# Mutating a nanobody against a Novipirellula HEAT repeat protein

A phenylalanine flanked by acidic residues marks this site on a HEAT repeat domain-containing protein from Novipirellula. The binder is a 122-residue nanobody with three binding loops, CDR1 to CDR3. All structures and outcomes here are computed rather than measured, so real binding may differ.

Target sequence: MDDARRFGELFTPELQQECALWTDREPITESEETSAFYFATGVLDELDLLQSDDNGNAVNSYIEALTKFGSYRLASERMHAAKLLADFGVNGSNTIEPLRTALDDEDHRVRVWAHFAIYKIDGGDQSQIESIRVYLNDADNEVRTEAATALGQIGPNAVCGIPELVDLIEDPHQDEFDVPIFMEALASIGADNSLARKALKRATQSDNEWIRNEASEILESMTDD

Starting binder: QVQLQESGGGLVQAGGSLRLSCAASGNTSSIKIMGWYRQAPGKEREFVASINRDGYARYADSVKGRFTISRDNAKNTVYLQMNSLKPEDTAVYYCAVTKRYIRYFSPTDAYWGQGTQVTVSS

Numbering runs sequentially along each chain, not by an antibody scheme. Mutated residues always belong to the binder. Each design is made from the best design so far, initially the starting binder, and only improvements carry forward.

1. Q: Pro107 in CDR3 rests on target His80. If P107A goes into the binder, is the predicted complex more or less stable? A: About equally stable, so proline stays. The binder shifts and Ala107 meets target Phe37, Tyr38 and Thr41, perhaps trading one modest contact patch for another.

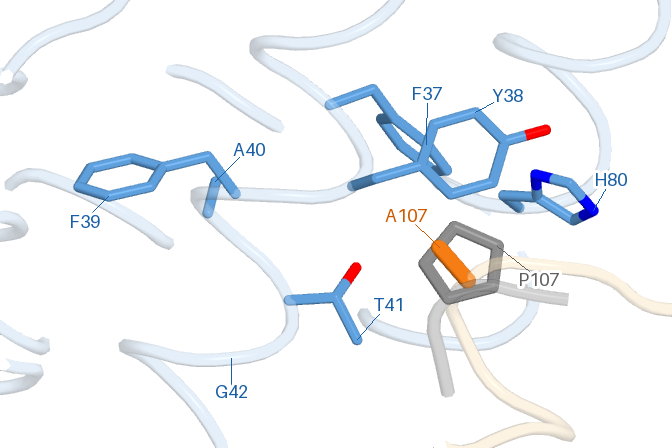
P107A is shown with target Phe37, Tyr38, Thr41 and His80, with the old side chain gray, the new one orange and target residues blue. Only one of the repeated predictions is pictured each time, with dashes for its possible hydrogen bonds; the text follows the consensus of the predictions, so the two can differ.

2. Q: Arg58 in CDR2 touches target Phe177; in CDR3, Tyr104 touches target Glu142 and Phe105 has no steady partner. Is the R58Y, Y104A, F105W design predicted to be a tighter or looser binder? A: Much looser. No reliable pose emerges, and the three effects cannot be separated.

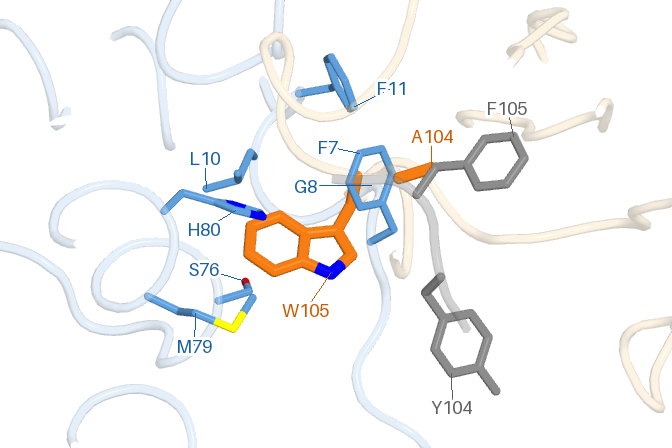
F105W and Y104A are overlaid on the earlier pose near target Phe7, Phe11 and His80.

3. Q: Asn52 and Asp54 in CDR2 lie against target Trp210, with Asp54 near like-charged target Glu214, while Pro107 meets target His80. With N52D, D54T and P107K, is predicted binding increased, decreased or unchanged? A: Greatly decreased. The binder's placement becomes uncertain, leaving no contacts to explain why.

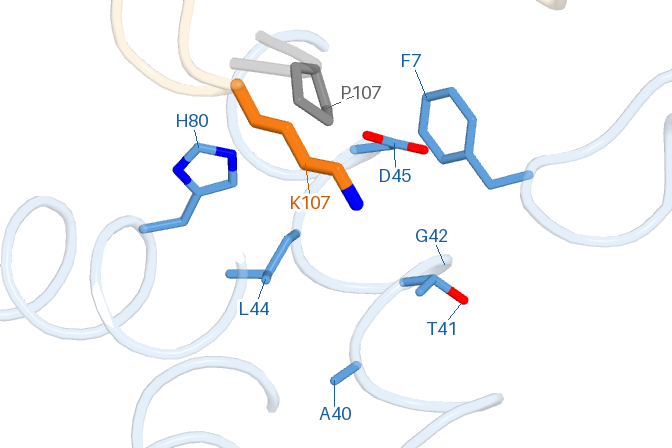
P107K is shown with target Phe7, Thr41, Asp45 and His80.

4. Q: Arg53 in CDR2 forms salt bridges with target Glu214 and Glu217, Arg103 in CDR3 does so with target Asp175 and Asp178, and Pro107 touches target His80. Which is predicted to bind more tightly, the R53N, R103T, P107V design or the best design so far? A: The best design so far, by a wide margin. The mutant has no dependable pose, plausibly because two acidic patches lose their positive partners.

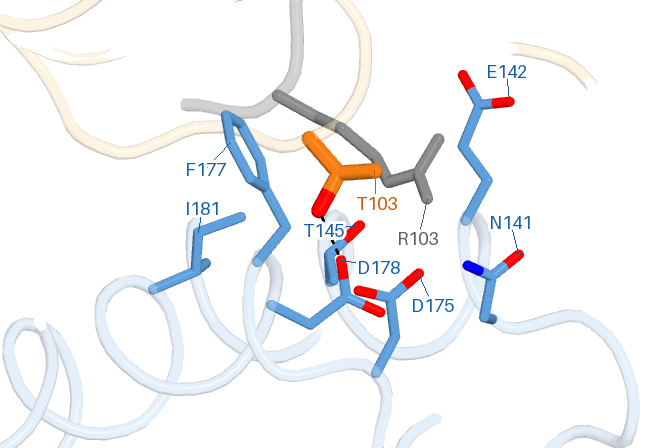
R103T is shown with target Asp175, Phe177 and Asp178.

5. Q: Arg58 leans on target Phe177. Would R58I tighten or loosen the modelled grip? A: Tighten it, and R58I carries forward. Ile58 still meets Phe177, and in a shifted pose binder Tyr56 gains target Glu176 while binder Arg103 gains target Phe177. A compact hydrophobic side chain probably suits the aromatic ring better than a long, charged one.

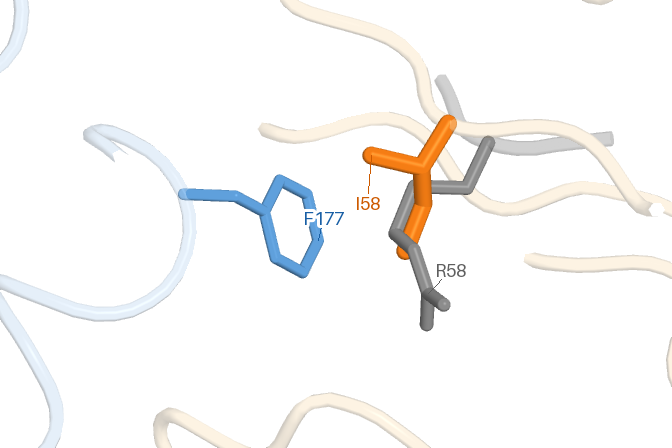
R58I is shown with target Phe177.

6. Q: Arg53 pairs with target Glu214 and Glu217, Tyr104 touches target Glu142, and Pro107 now rests on target Phe37 and Tyr38. Do R53S, Y104N and P107Y weaken or strengthen predicted binding? A: They weaken it sharply. No clear pose remains; lost salt bridges may contribute, but no mutation is isolated.

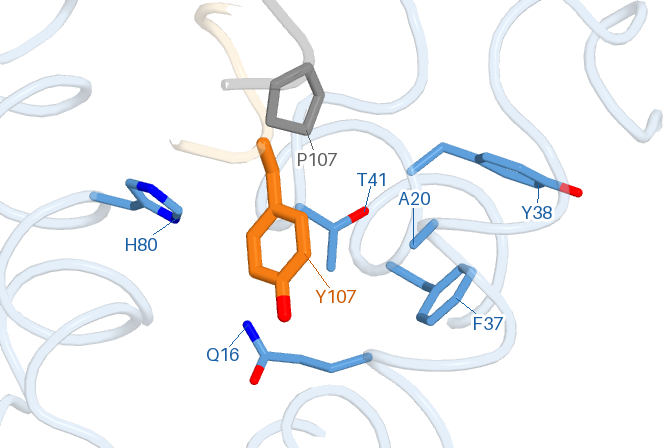
P107Y is shown with target Phe37, Tyr38 and His80.

7. Q: Arg53 bridges to target Glu214 and Glu217, Ile58 meets target Phe177, and Thr108 in CDR3 touches target Thr41. With R53K, I58V and T108M, is the predicted complex more or less stable? A: Far less stable. The pose becomes unreliable although lysine keeps the charge and valine stays hydrophobic, and the cause is unresolved.

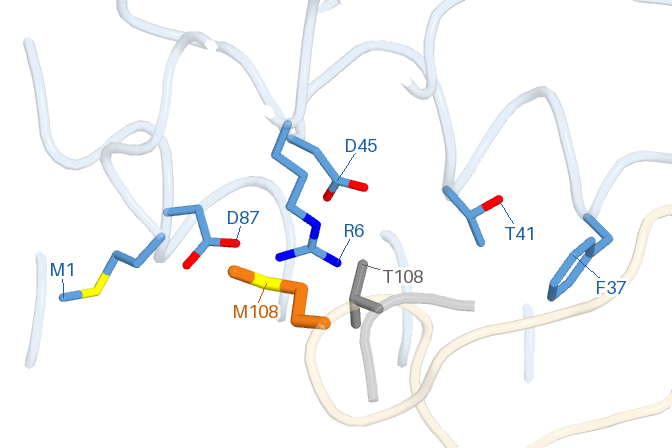
T108M is shown with target Phe37, Thr41 and Asp45.

8. Q: Tyr101 in CDR3 nestles among target Pro180, Ile181, Glu184 and Glu214, hydrogen bonding to Glu214 and, through its backbone, to Glu184. Is the Y101K design predicted to bind more tightly or loosely? A: Much more loosely, with no settled pose. Despite the nearby acids, a positive charge apparently cannot replace the ring's packing and the hydroxyl's hydrogen bond.

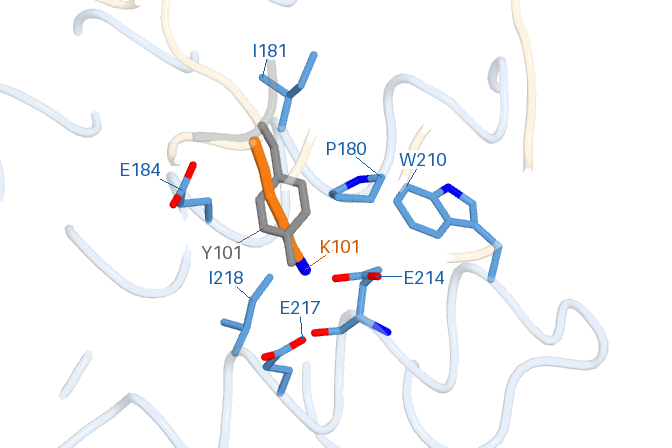
Y101K is overlaid on the earlier pose near target Pro180, Ile181, Glu184 and Glu214.

9. Q: In CDR2, Asn52 and Asp54 touch target Trp210, Asp54 also hydrogen bonds to target Asn213 near Glu214, and Tyr56 meets target Glu176 and Phe177. With N52Y, D54L and Y56L, is predicted binding increased, decreased or unchanged? A: Increased, and all three carry forward. Tyr52 lies against target Phe177 and Pro180 and hydrogen bonds to the Phe177 backbone. Leu54 meets target Asn213, and Leu56 spans target Glu176, Phe177 and Trp210. The pose shifts, costing binder Arg53 its salt bridge to target Glu214, binder Tyr101 its packing there, and binder Glu44 its contact with target Leu74. Better packing and relief of charge repulsion may together outweigh those losses.

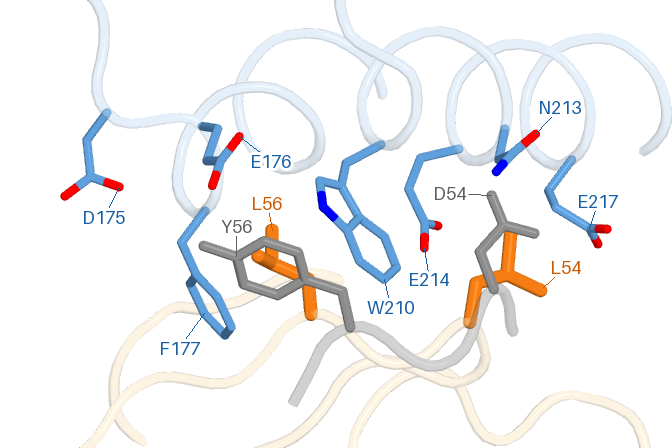
Y56L and D54L are shown with target Glu176, Phe177, Trp210 and Asn213.

10. Q: Tyr52 contacts target Phe177 and Pro180 and bonds to the Phe177 backbone. Which is predicted to bind more tightly, the Y52D design or the best design so far? A: The latter, by far. The mutant cannot be placed reliably. Since similarly sized asparagine supports a pose in earlier designs, aspartate's negative charge beside an acidic surface is a likely problem, on top of the lost ring.

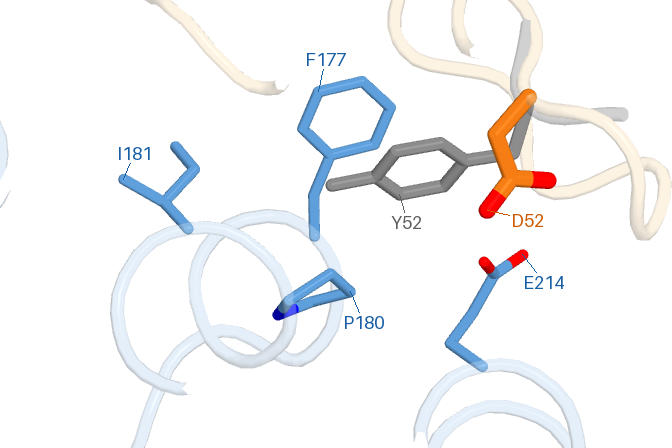
Y52D is overlaid on the earlier pose near target Phe177, Pro180 and Glu214.

11. Q: Ser30 in CDR1 has no steady partner, Ile102 in CDR3 grazes target Phe177 and Ile181, and Tyr104 touches target Glu142. Would S30R, I102L and Y104N tighten or loosen the modelled grip? A: Loosen it greatly. Without a trustworthy pose, contacts cannot single out a cause.

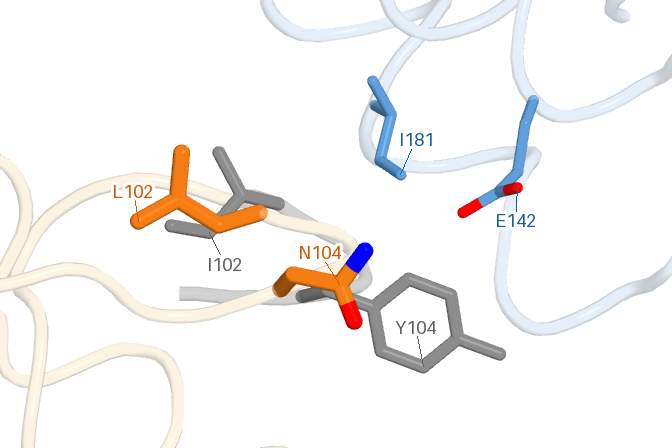
Y104N and I102L are overlaid on the earlier pose near target Glu142 and Ile181.

12. Q: Ile33 in CDR1 now lacks a steady partner, Ile102 grazes target Phe177 and Ile181, and Ser106 in CDR3 brushes target Lys83. Do I33L, I102L and S106H weaken or strengthen predicted binding? A: They strengthen it greatly, and all three carry forward. His106 fits against target His80, Lys83 and Trp113 and hydrogen bonds to target Glu146, while both leucines make only light contact. As the pose shifts, binder Lys32 gains a salt bridge to target Glu184, and binder Leu54 and Tyr101 gain packing on target Glu214. Histidine's larger, polar ring may fill space that serine cannot, though its share is not isolated.

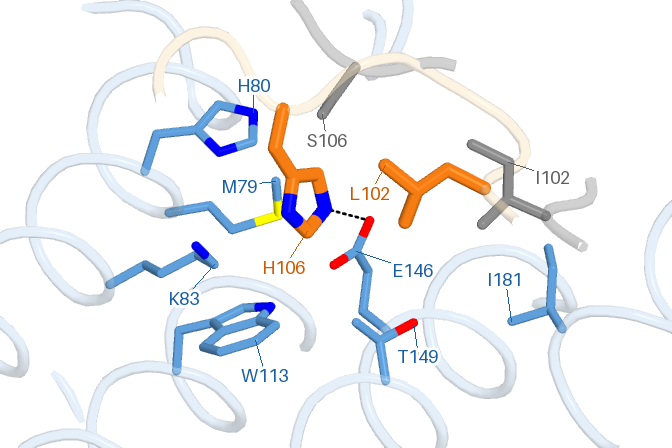
S106H and I102L are shown with target His80, Lys83, Trp113, Glu146 and Ile181.

13. Q: In CDR3, Arg100 touches target Gln153, Tyr104 meets target Ala4, Arg5 and Glu142, and His106 engages target His80, Lys83, Trp113 and Glu146. With R100G, Y104N and H106S, is the predicted complex more or less stable? A: Far less stable, with no convincing pose. Shrinking three contacting side chains probably removes too much packing.

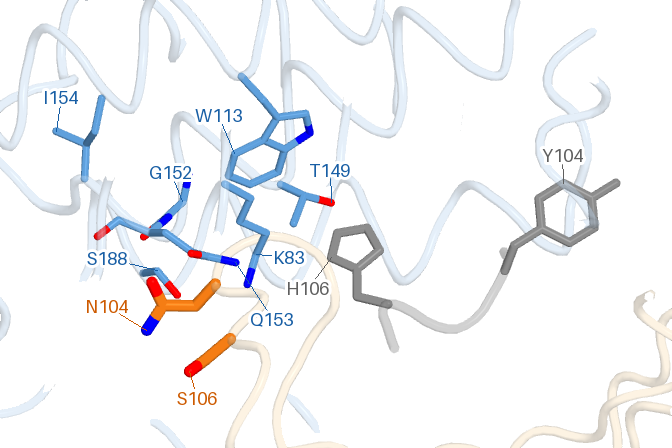
H106S and Y104N are overlaid on the earlier pose near target Lys83, Trp113 and Gln153.

14. Q: Lys32 in CDR1 pairs with target Glu184, Arg103 pairs with target Asp175 and Asp178, and Tyr111 in CDR3 hydrogen bonds to target Asp24. Is the K32R, R103K, Y111L design predicted to be a tighter or looser binder? A: Much looser, and its placement is uncertain. The charges are preserved, so altered salt bridge geometry or the lost tyrosine may be responsible.

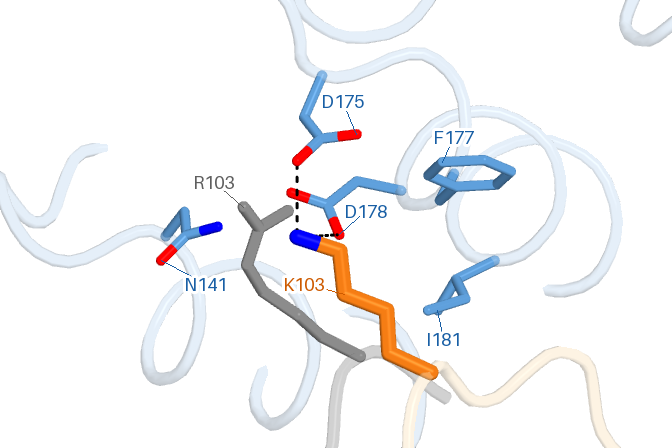
R103K is shown with target Asp175, Phe177 and Asp178.

15. Q: Tyr101 hydrogen bonds to target Glu214, Tyr111 does so to target Asp24, and Pro107 now touches target Phe7, Phe11, Gln16 and His80. With Y101F, P107V and Y111P, is predicted binding increased, decreased or unchanged? A: Greatly decreased, with no dependable pose. Two hydrogen-bonding hydroxyls disappear, and moving a proline may reshape CDR3.

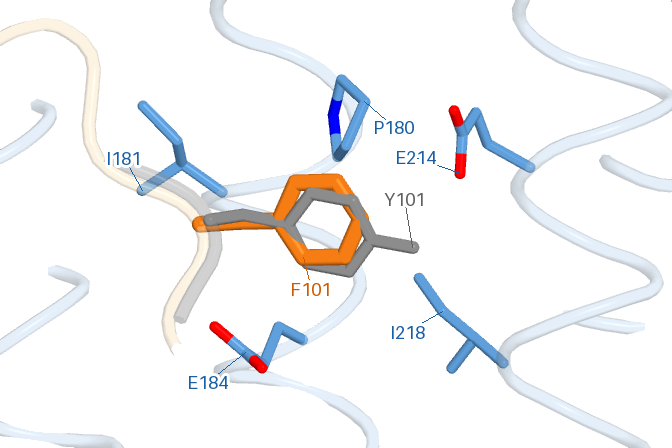
Y101F is shown with target Pro180, Ile181, Glu184, Glu214 and Ile218.

16. Q: Leu56 sits against target Glu176, Phe177 and Trp210. Which is predicted to bind more tightly, the L56Y design or the best design so far? A: The best design so far, by a large margin. The mutant finds no clear pose. Earlier designs accommodate Tyr56, so its bulk perhaps becomes a problem only with the changed neighbours and shifted pose.

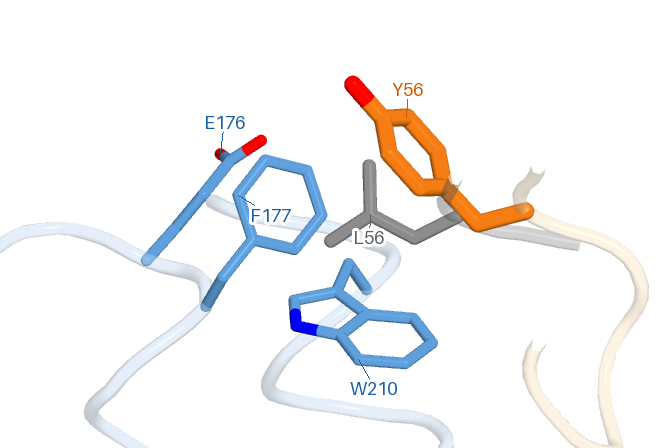
L56Y is shown with target Glu176, Phe177 and Trp210.

17. Q: Leu54 touches target Asn213, Glu214 and Glu217, Tyr101 sits among target Pro180, Ile181, Glu184, Glu214 and Ile218, and Arg103 pairs with target Asp175 and Asp178. Would L54I, Y101Q and R103A tighten or loosen the modelled grip? A: Loosen it severely. No reliable pose remains, plausibly because ring packing and salt bridges vanish together.

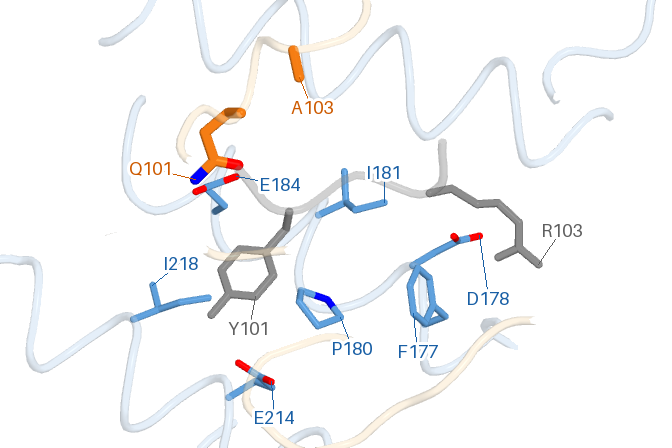
Y101Q and R103A are overlaid on the earlier pose near target Asp178, Pro180, Ile181 and Glu214.

The overall best is design 12, predicted to bind far better than the start. It carries I33L, N52Y, D54L, Y56L, R58I, I102L and S106H.

Final binder: QVQLQESGGGLVQAGGSLRLSCAASGNTSSIKLMGWYRQAPGKEREFVASIYRLGLAIYADSVKGRFTISRDNAKNTVYLQMNSLKPEDTAVYYCAVTKRYLRYFHPTDAYWGQGTQVTVSS

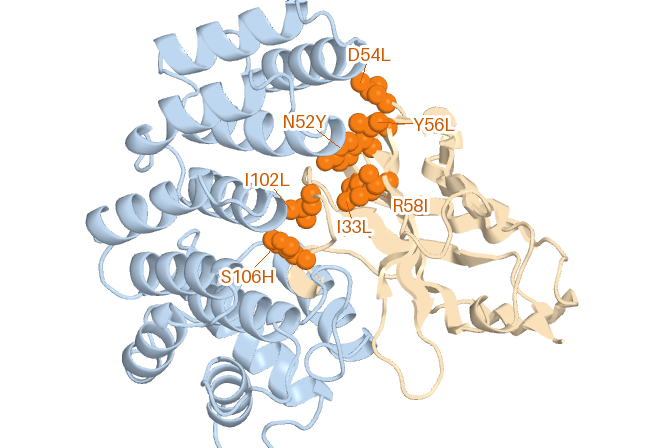
The final complex shows the target in pale blue and the binder in pale orange, with side chains that differ from the start as orange spheres.

The predictions favor surrounding target Phe177 with binder Tyr52 and the aliphatic Leu56 and Ile58, with uncharged Leu54 beside target Glu214. In CDR3, they favor Tyr101 against target Pro180 and Ile181, and a design with His106 reaching target Trp113 and Glu146. Binder Lys32, Arg53 and Arg103 supply positive partners for the target's acids.

They disfavor aspartate at binder position 52, lysine at 101 and, in the final setting, tyrosine at 56. Every design replacing binder Arg53, Arg103 or Tyr104 also fares far worse, though always alongside other mutations. Overall, the predictions favor close packing and hydrogen-bonding rings supported by complementary charge.